The target is an acyl-CoA thioesterase from Hellea sp.

Target sequence: MKRPSTPKKDIYKYFIRIKTRWNDNDSYGHVNNAIYHEYMDTVVNNFLIEHKITNSSESSPIGFVVSNSCTYFRPVKYPDTLNIGLRIIKIGKSSVTYDVGIFKNNEPEASARGTYVHVYVDKKMRKPICISNKMENKLNKIRSLSN

Starting minibinder: NDDDDANKVPASRSVRLGVVRMLAGADDPSDDAIVATALPAVRGRAVDGFGFDPDDPDDRARIDAILADFDTAVRAALAAGHTEVTRNLRVPVN

All structures and binding effects described here are predicted by computation, and none has been measured in a laboratory.

Once S14T is introduced, the binder is predicted to become much weaker. In the starting design, S14 lies in the binder's first strand and forms a backbone-to-backbone hydrogen bond with target N68. Threonine could in principle keep that bond, but the mutant cannot be placed reliably on the target, so its contacts are unknown. The added methyl group may crowd the pairing of the two strands. The starting design remains the current lead.

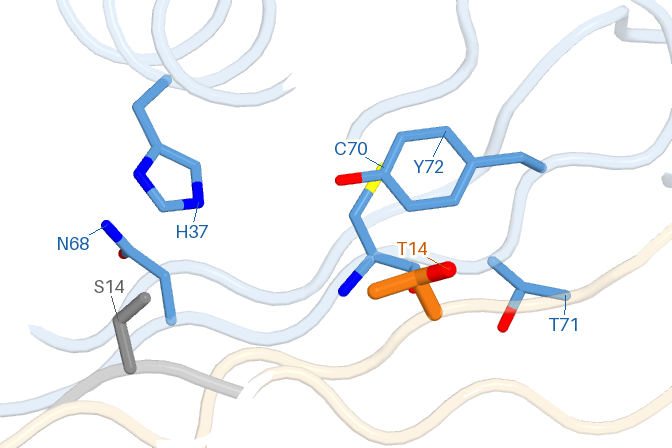
S14T overlaid on the earlier pose near target N68 and C70, with the old side chain in gray, the new one in orange and target residues in blue. Here and below, any dashes link polar atoms that lie close in one sampled model; the text goes by what most predictions agree on, which may be fewer bonds.

F50G+V91R+P92W is likely a major setback. In the lead, F50 of the binder's second helix rests against target S69, while in its second strand V91 grazes target T71 and P92 leans on target R3. The mutant has no dependable binding pose. Removing an aromatic ring, adding a charge and replacing a rigid proline with a bulky residue could each do harm, and their effects cannot be separated here.

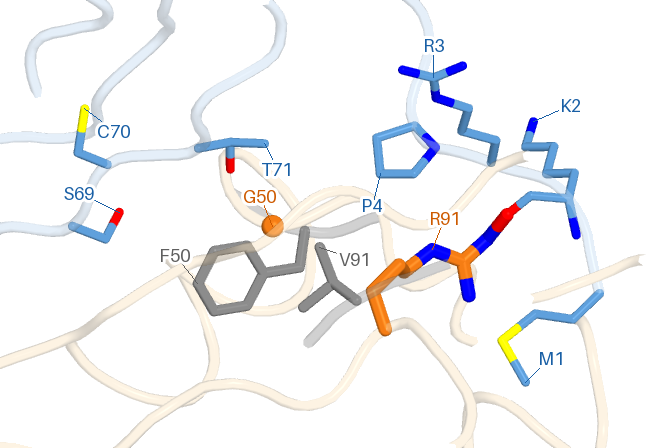
F50G and V91R, shown with target R3, S69 and T71.

The sequence containing A11L+R62Y+V93F is predicted to bind far more loosely. In the first strand, leucine at position 11 only skims the target, as alanine did. R62Y, in the third helix, takes a positive charge away from target R3 but forms no lasting contact of its own, and the loop residue at 93 sits against target F73 as either valine or phenylalanine. Elsewhere, binder V9 gains contact with target T71 and binder L23 with target V66, but binder S12 loses its hydrogen bond to target Y72 and binder F50 leaves target S69. Those losses may outweigh the relief of charge repulsion.

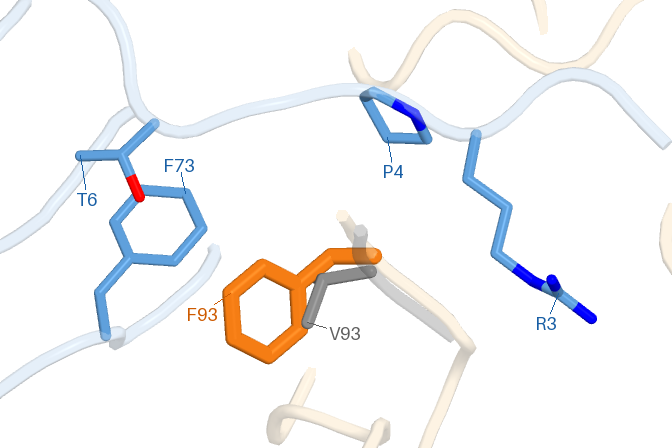
V93F, shown with target F73, R3, P4 and T6.

With V9S+V19P+G51S on the binder, predicted affinity falls far below that of the current lead. V9, in the first strand, normally contacts target F73, and V19, in the first helix, covers the hydrophobic target pair F64 and V66. G51 is a loop residue that brushes the target's N-terminus. No trustworthy complex emerges for the mutant. Proline is a plausible culprit because it lacks the backbone NH that a helix uses for hydrogen bonding, though the other substitutions may contribute.

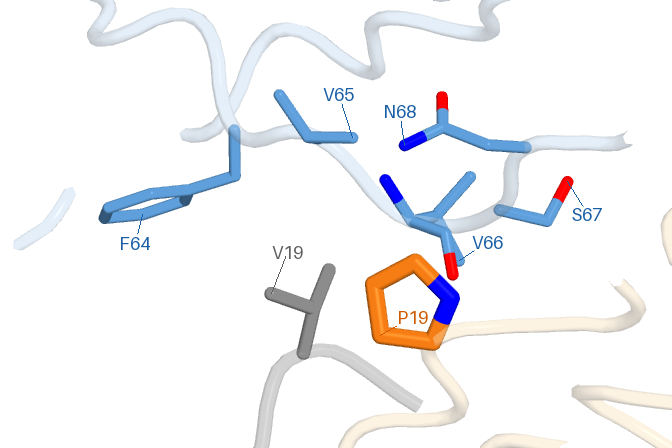
V19P overlaid on the earlier pose, with target F64, V65 and V66.

Once A41V is introduced, the binder is predicted to become tighter. A41, in the second helix, only just reaches target S67, whereas valine settles against target V66. The larger nonpolar side chain probably fills spare room beside a hydrophobic patch that binder R16 and V19 already use. A41V is carried forward, and this mutant becomes the current lead.

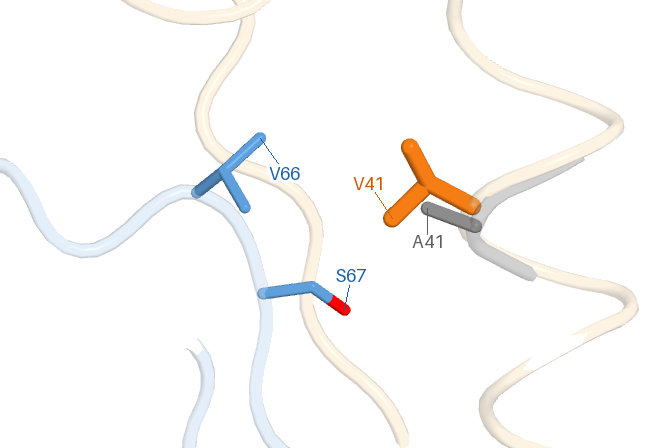
A41V, shown with target V66 and S67.

E84Q is likely a large step backward. E84 sits in the binder's second strand and has no consistent contact with the target, yet replacing its carboxylate with a neutral amide leaves the binding pose uncertain. The interface contacts do not explain this result.

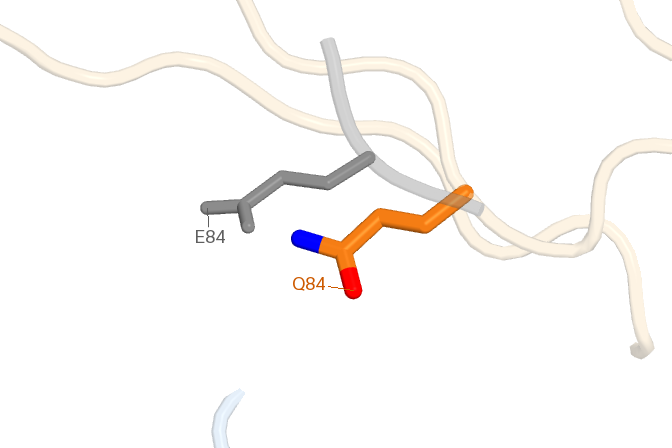
E84Q overlaid on the earlier pose, with no target residue near enough to be drawn.

The sequence containing R16N is predicted to bind more loosely. In the current lead, R16 of the first strand forms a backbone hydrogen bond with target V66, lies against target V65 and hydrogen-bonds to target H37. Asparagine keeps the backbone bond and contacts V66, but gives up V65 and H37. Binder V41 also loses its contact with target V66, while binder A11 gains one with target T71. Arginine seems to suit this site because it combines a long aliphatic stem for packing with a hydrogen-bond donor at the tip.

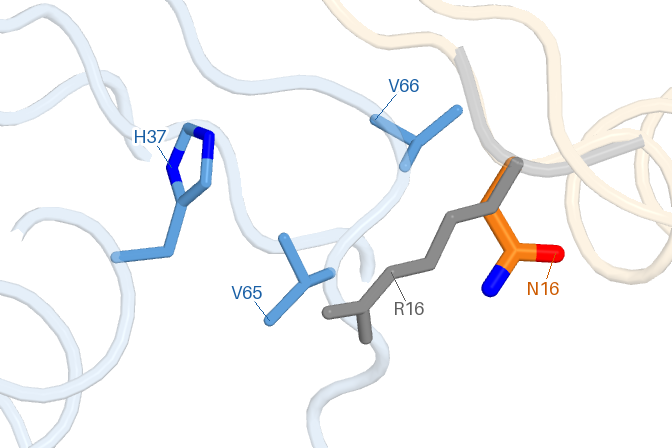
R16N, shown with target H37, V65 and V66.

With R16E on the binder, predicted affinity drops far below that of the lead. This time the mutant has no reliable pose, so even the backbone bond to target V66 cannot be confirmed. Glutamate is shorter than arginine, has the opposite charge and cannot ordinarily donate a side-chain hydrogen bond to target H37. Taken with R16N, this suggests that losing arginine's reach is costly and that a negative charge adds to the cost.

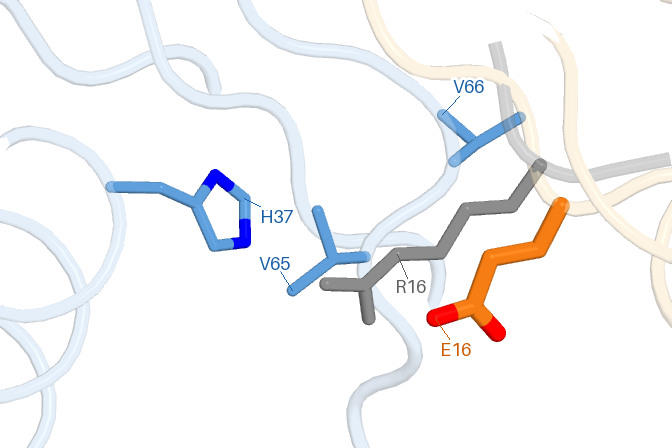
R16E overlaid on the earlier pose, with target H37, V65 and V66.

Once D59W+V91H+N94V is introduced, the binder is predicted to become much weaker. In the lead, D59 of the third helix forms a salt bridge with target R3. The terminal N94 lies against R3 and hydrogen-bonds to its backbone, and V91 lightly touches target T71. None of the replacements keeps a stable target contact, and binder P92 lets go of R3 as well. Binder R62 moves away from that like charge, and new contacts form with target M1, T71 and R113, apparently without compensating. Losing the hold on R3 is a reasonable explanation, though no single substitution can be blamed.

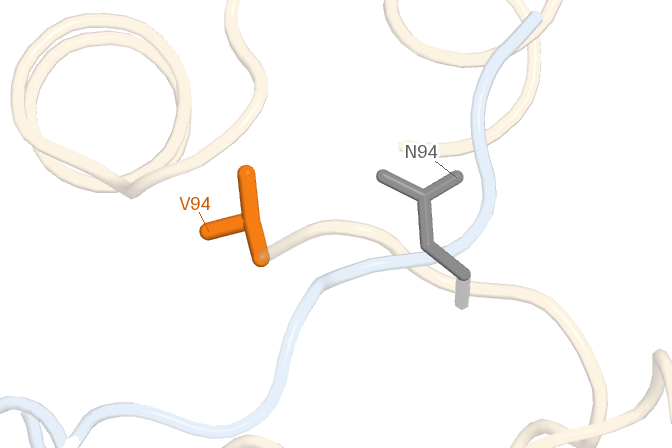
N94V with the old binder overlaid on the new pose, and no target residue near enough to be drawn.

R45E+D48I+D53G is likely a severe setback. In the lead's second helix, R45 lies across target S67 and V117, and D48 sits at the fringe of target I89, T97 and T115. D53 is in a loop with no persistent target contact. The mutant's position on the target is unresolved. R45 has the most substantial contacts of the three, so shortening it and reversing its charge may matter most, but that change is not tested alone.

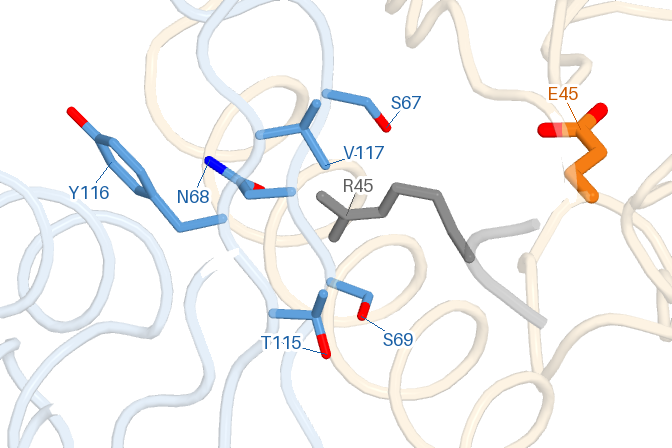
R45E overlaid on the earlier pose, with target S67, T115 and V117.

The sequence containing P10T+V19L+R45A is predicted to bind much more loosely. Threonine at position 10 keeps the backbone hydrogen bond to target Y72, and leucine at 19 still covers target F64 and V66. Alanine at 45, however, is too short for target S67 and V117 and merely brushes target T115. Binder A11 picks up target T71, but binder R16, M22 and V41 lose their packing against target V65, F64 and V66, respectively. The missing arginine could account for this loosening, as could a larger leucine displacing its neighbors.

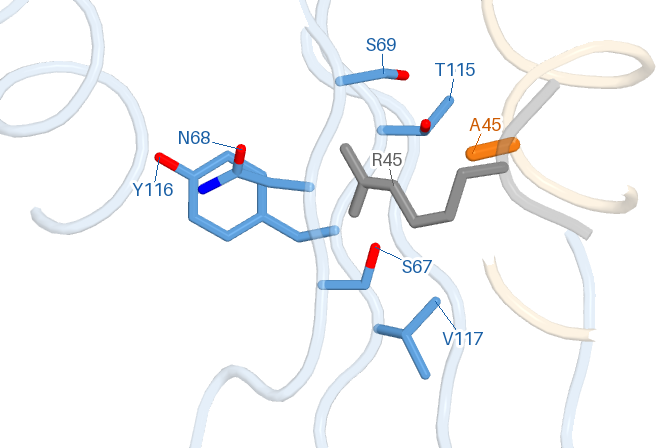
R45A, shown with target S67, T115 and V117.

With F50M on the binder, predicted affinity decreases relative to the current lead. The phenylalanine ring in the second helix rests on target S69, whereas methionine makes only glancing contact with target S69 and T71. Both side chains are hydrophobic, so shape is the likelier cause. A flat, rigid ring may cover a small residue such as serine better than a flexible chain does.

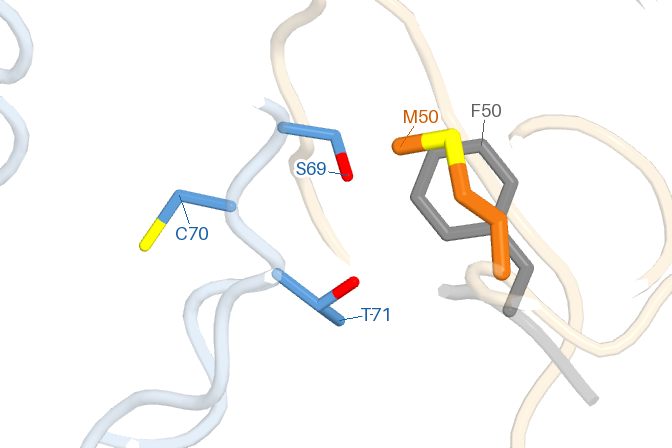
F50M, shown with target S69, C70 and T71.

Once V15L is introduced, the binder is predicted to become far weaker. V15, in the first strand, has only marginal contact with target V66 and S67, and the mutant gives no credible pose, so the contacts say little about the cause. Position 15 lies between S14 and R16, which both pair with the target backbone. Beta-branched valine favors a strand more than leucine does and may help hold this stretch in shape.

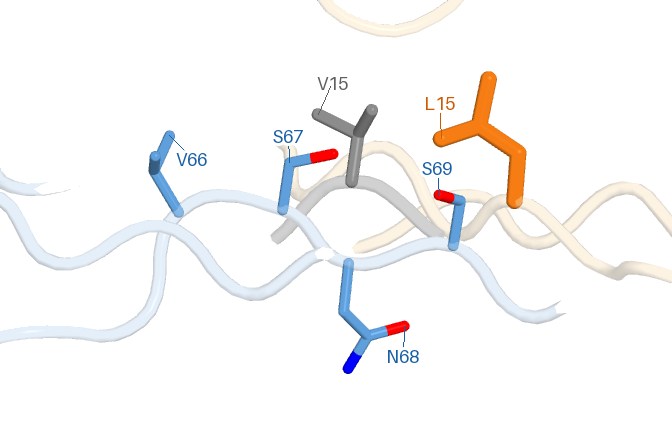
V15L overlaid on the earlier pose, with target V66, S67 and N68.

A11G+S12T+R13M is likely an improvement. All three substitutions lie in the first strand. Threonine at 12 keeps serine's backbone hydrogen bond to target C70 and its hydrogen bond to target Y72, and adds packing against Y72, presumably through its methyl group. Positions 11 and 13 touch the target only lightly, both before and after. In the binder's second helix, R45 gains a hydrogen bond to target T115, and D48 gains packing against target K90 and a backbone hydrogen bond with target R113. Binder S14 loses a backbone hydrogen bond with target S67. S12T offers the most direct explanation, but the predicted gain belongs to the set. All three join A41V in the current lead.

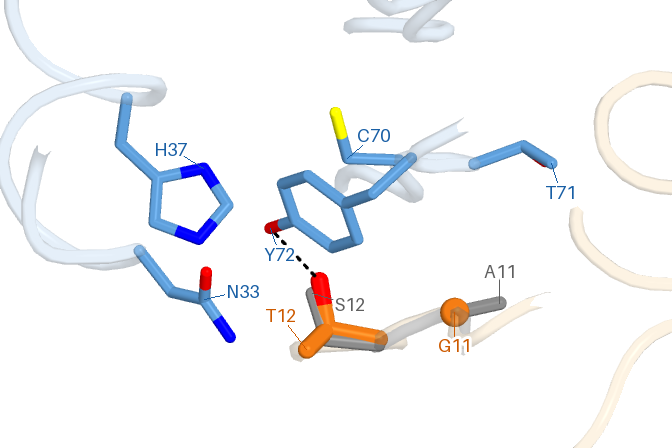
S12T and A11G, shown with target C70, T71 and Y72.

The sequence containing P10F is predicted to bind about as tightly as the lead. Phenylalanine preserves this first-strand position's backbone hydrogen bond with target Y72 and adds side-chain contact with the same residue, while binder R45 gains contact with target S69. The extra packing brings no clear benefit, perhaps because it is offset by the loss of proline's rigidity. P10 is retained.

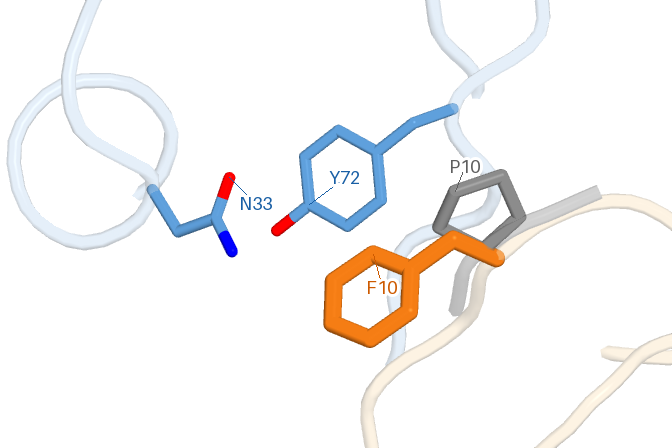
P10F, shown with target N33 and Y72.

With V20I on the binder, predicted affinity roughly matches that of the current lead. V20, in the first helix, barely reaches target V66, and the longer isoleucine makes fuller contact with it. Binder D56 also picks up target M1. Since binder R16, V19 and V41 already surround V66, further coverage may have little to add. V20I is not carried forward.

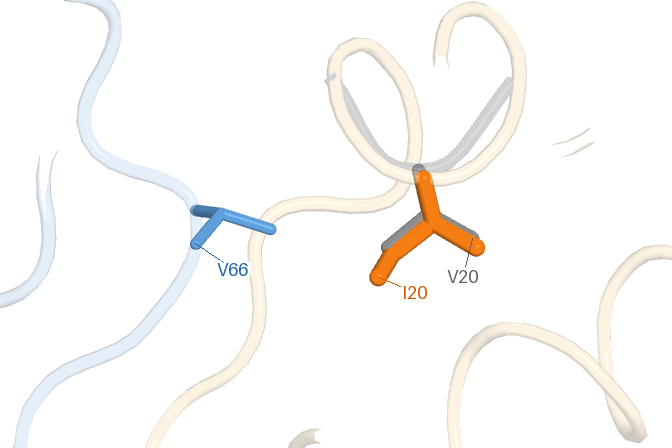
V20I, shown with target V66.

The best design overall is A41V+A11G+S12T+R13M. It is predicted to bind much more tightly than the starting design, and its interface is modelled with confidence.

Final sequence: NDDDDANKVPGTMSVRLGVVRMLAGADDPSDDAIVATALPVVRGRAVDGFGFDPDDPDDRARIDAILADFDTAVRAALAAGHTEVTRNLRVPVN

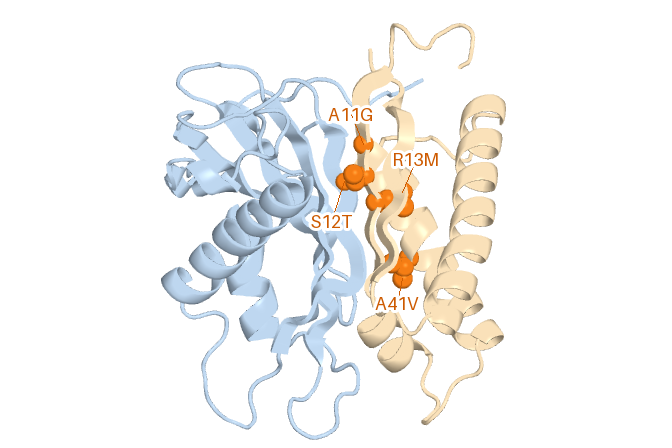
The final complex, with the target in pale blue, the binder in pale orange and the side chains that differ from the start as orange spheres.

Against this target, the predictions favor a binder strand that pairs with the backbone of target Y72, C70, N68 and V66 through binder positions 10, 12, 14 and 16. Position 12 carries threonine in the best design, giving both a hydrogen bond and packing at target Y72, while position 10 accepts proline or phenylalanine. The rest of this stretch is less forgiving, favoring serine at 14, valine at 15 and a long, hydrogen-bond-donating arginine at 16.

Beside the strand, the predictions favor nonpolar side chains at binder positions 19, 22, 23 and 41 over target F64, V66, V119 and P128, with valine preferred to alanine at 41. An aromatic ring at 50 suits target S69. The best design also keeps R45 stretched across target S67, T115 and V117, D48 paired with target K90, and D59, P92 and N94 around target R3, although the evidence for these comes only from combined substitutions.

The predictions argue against shortening R16 or making it acidic, adding bulk at 14 or 15, trading the ring at 50 for a flexible chain, and neutralizing E84 despite its lack of target contact. Sets of substitutions that put proline at 19, remove R45 or release target R3 also fare poorly, and extra bulk at 10 or 20 brings no predicted gain.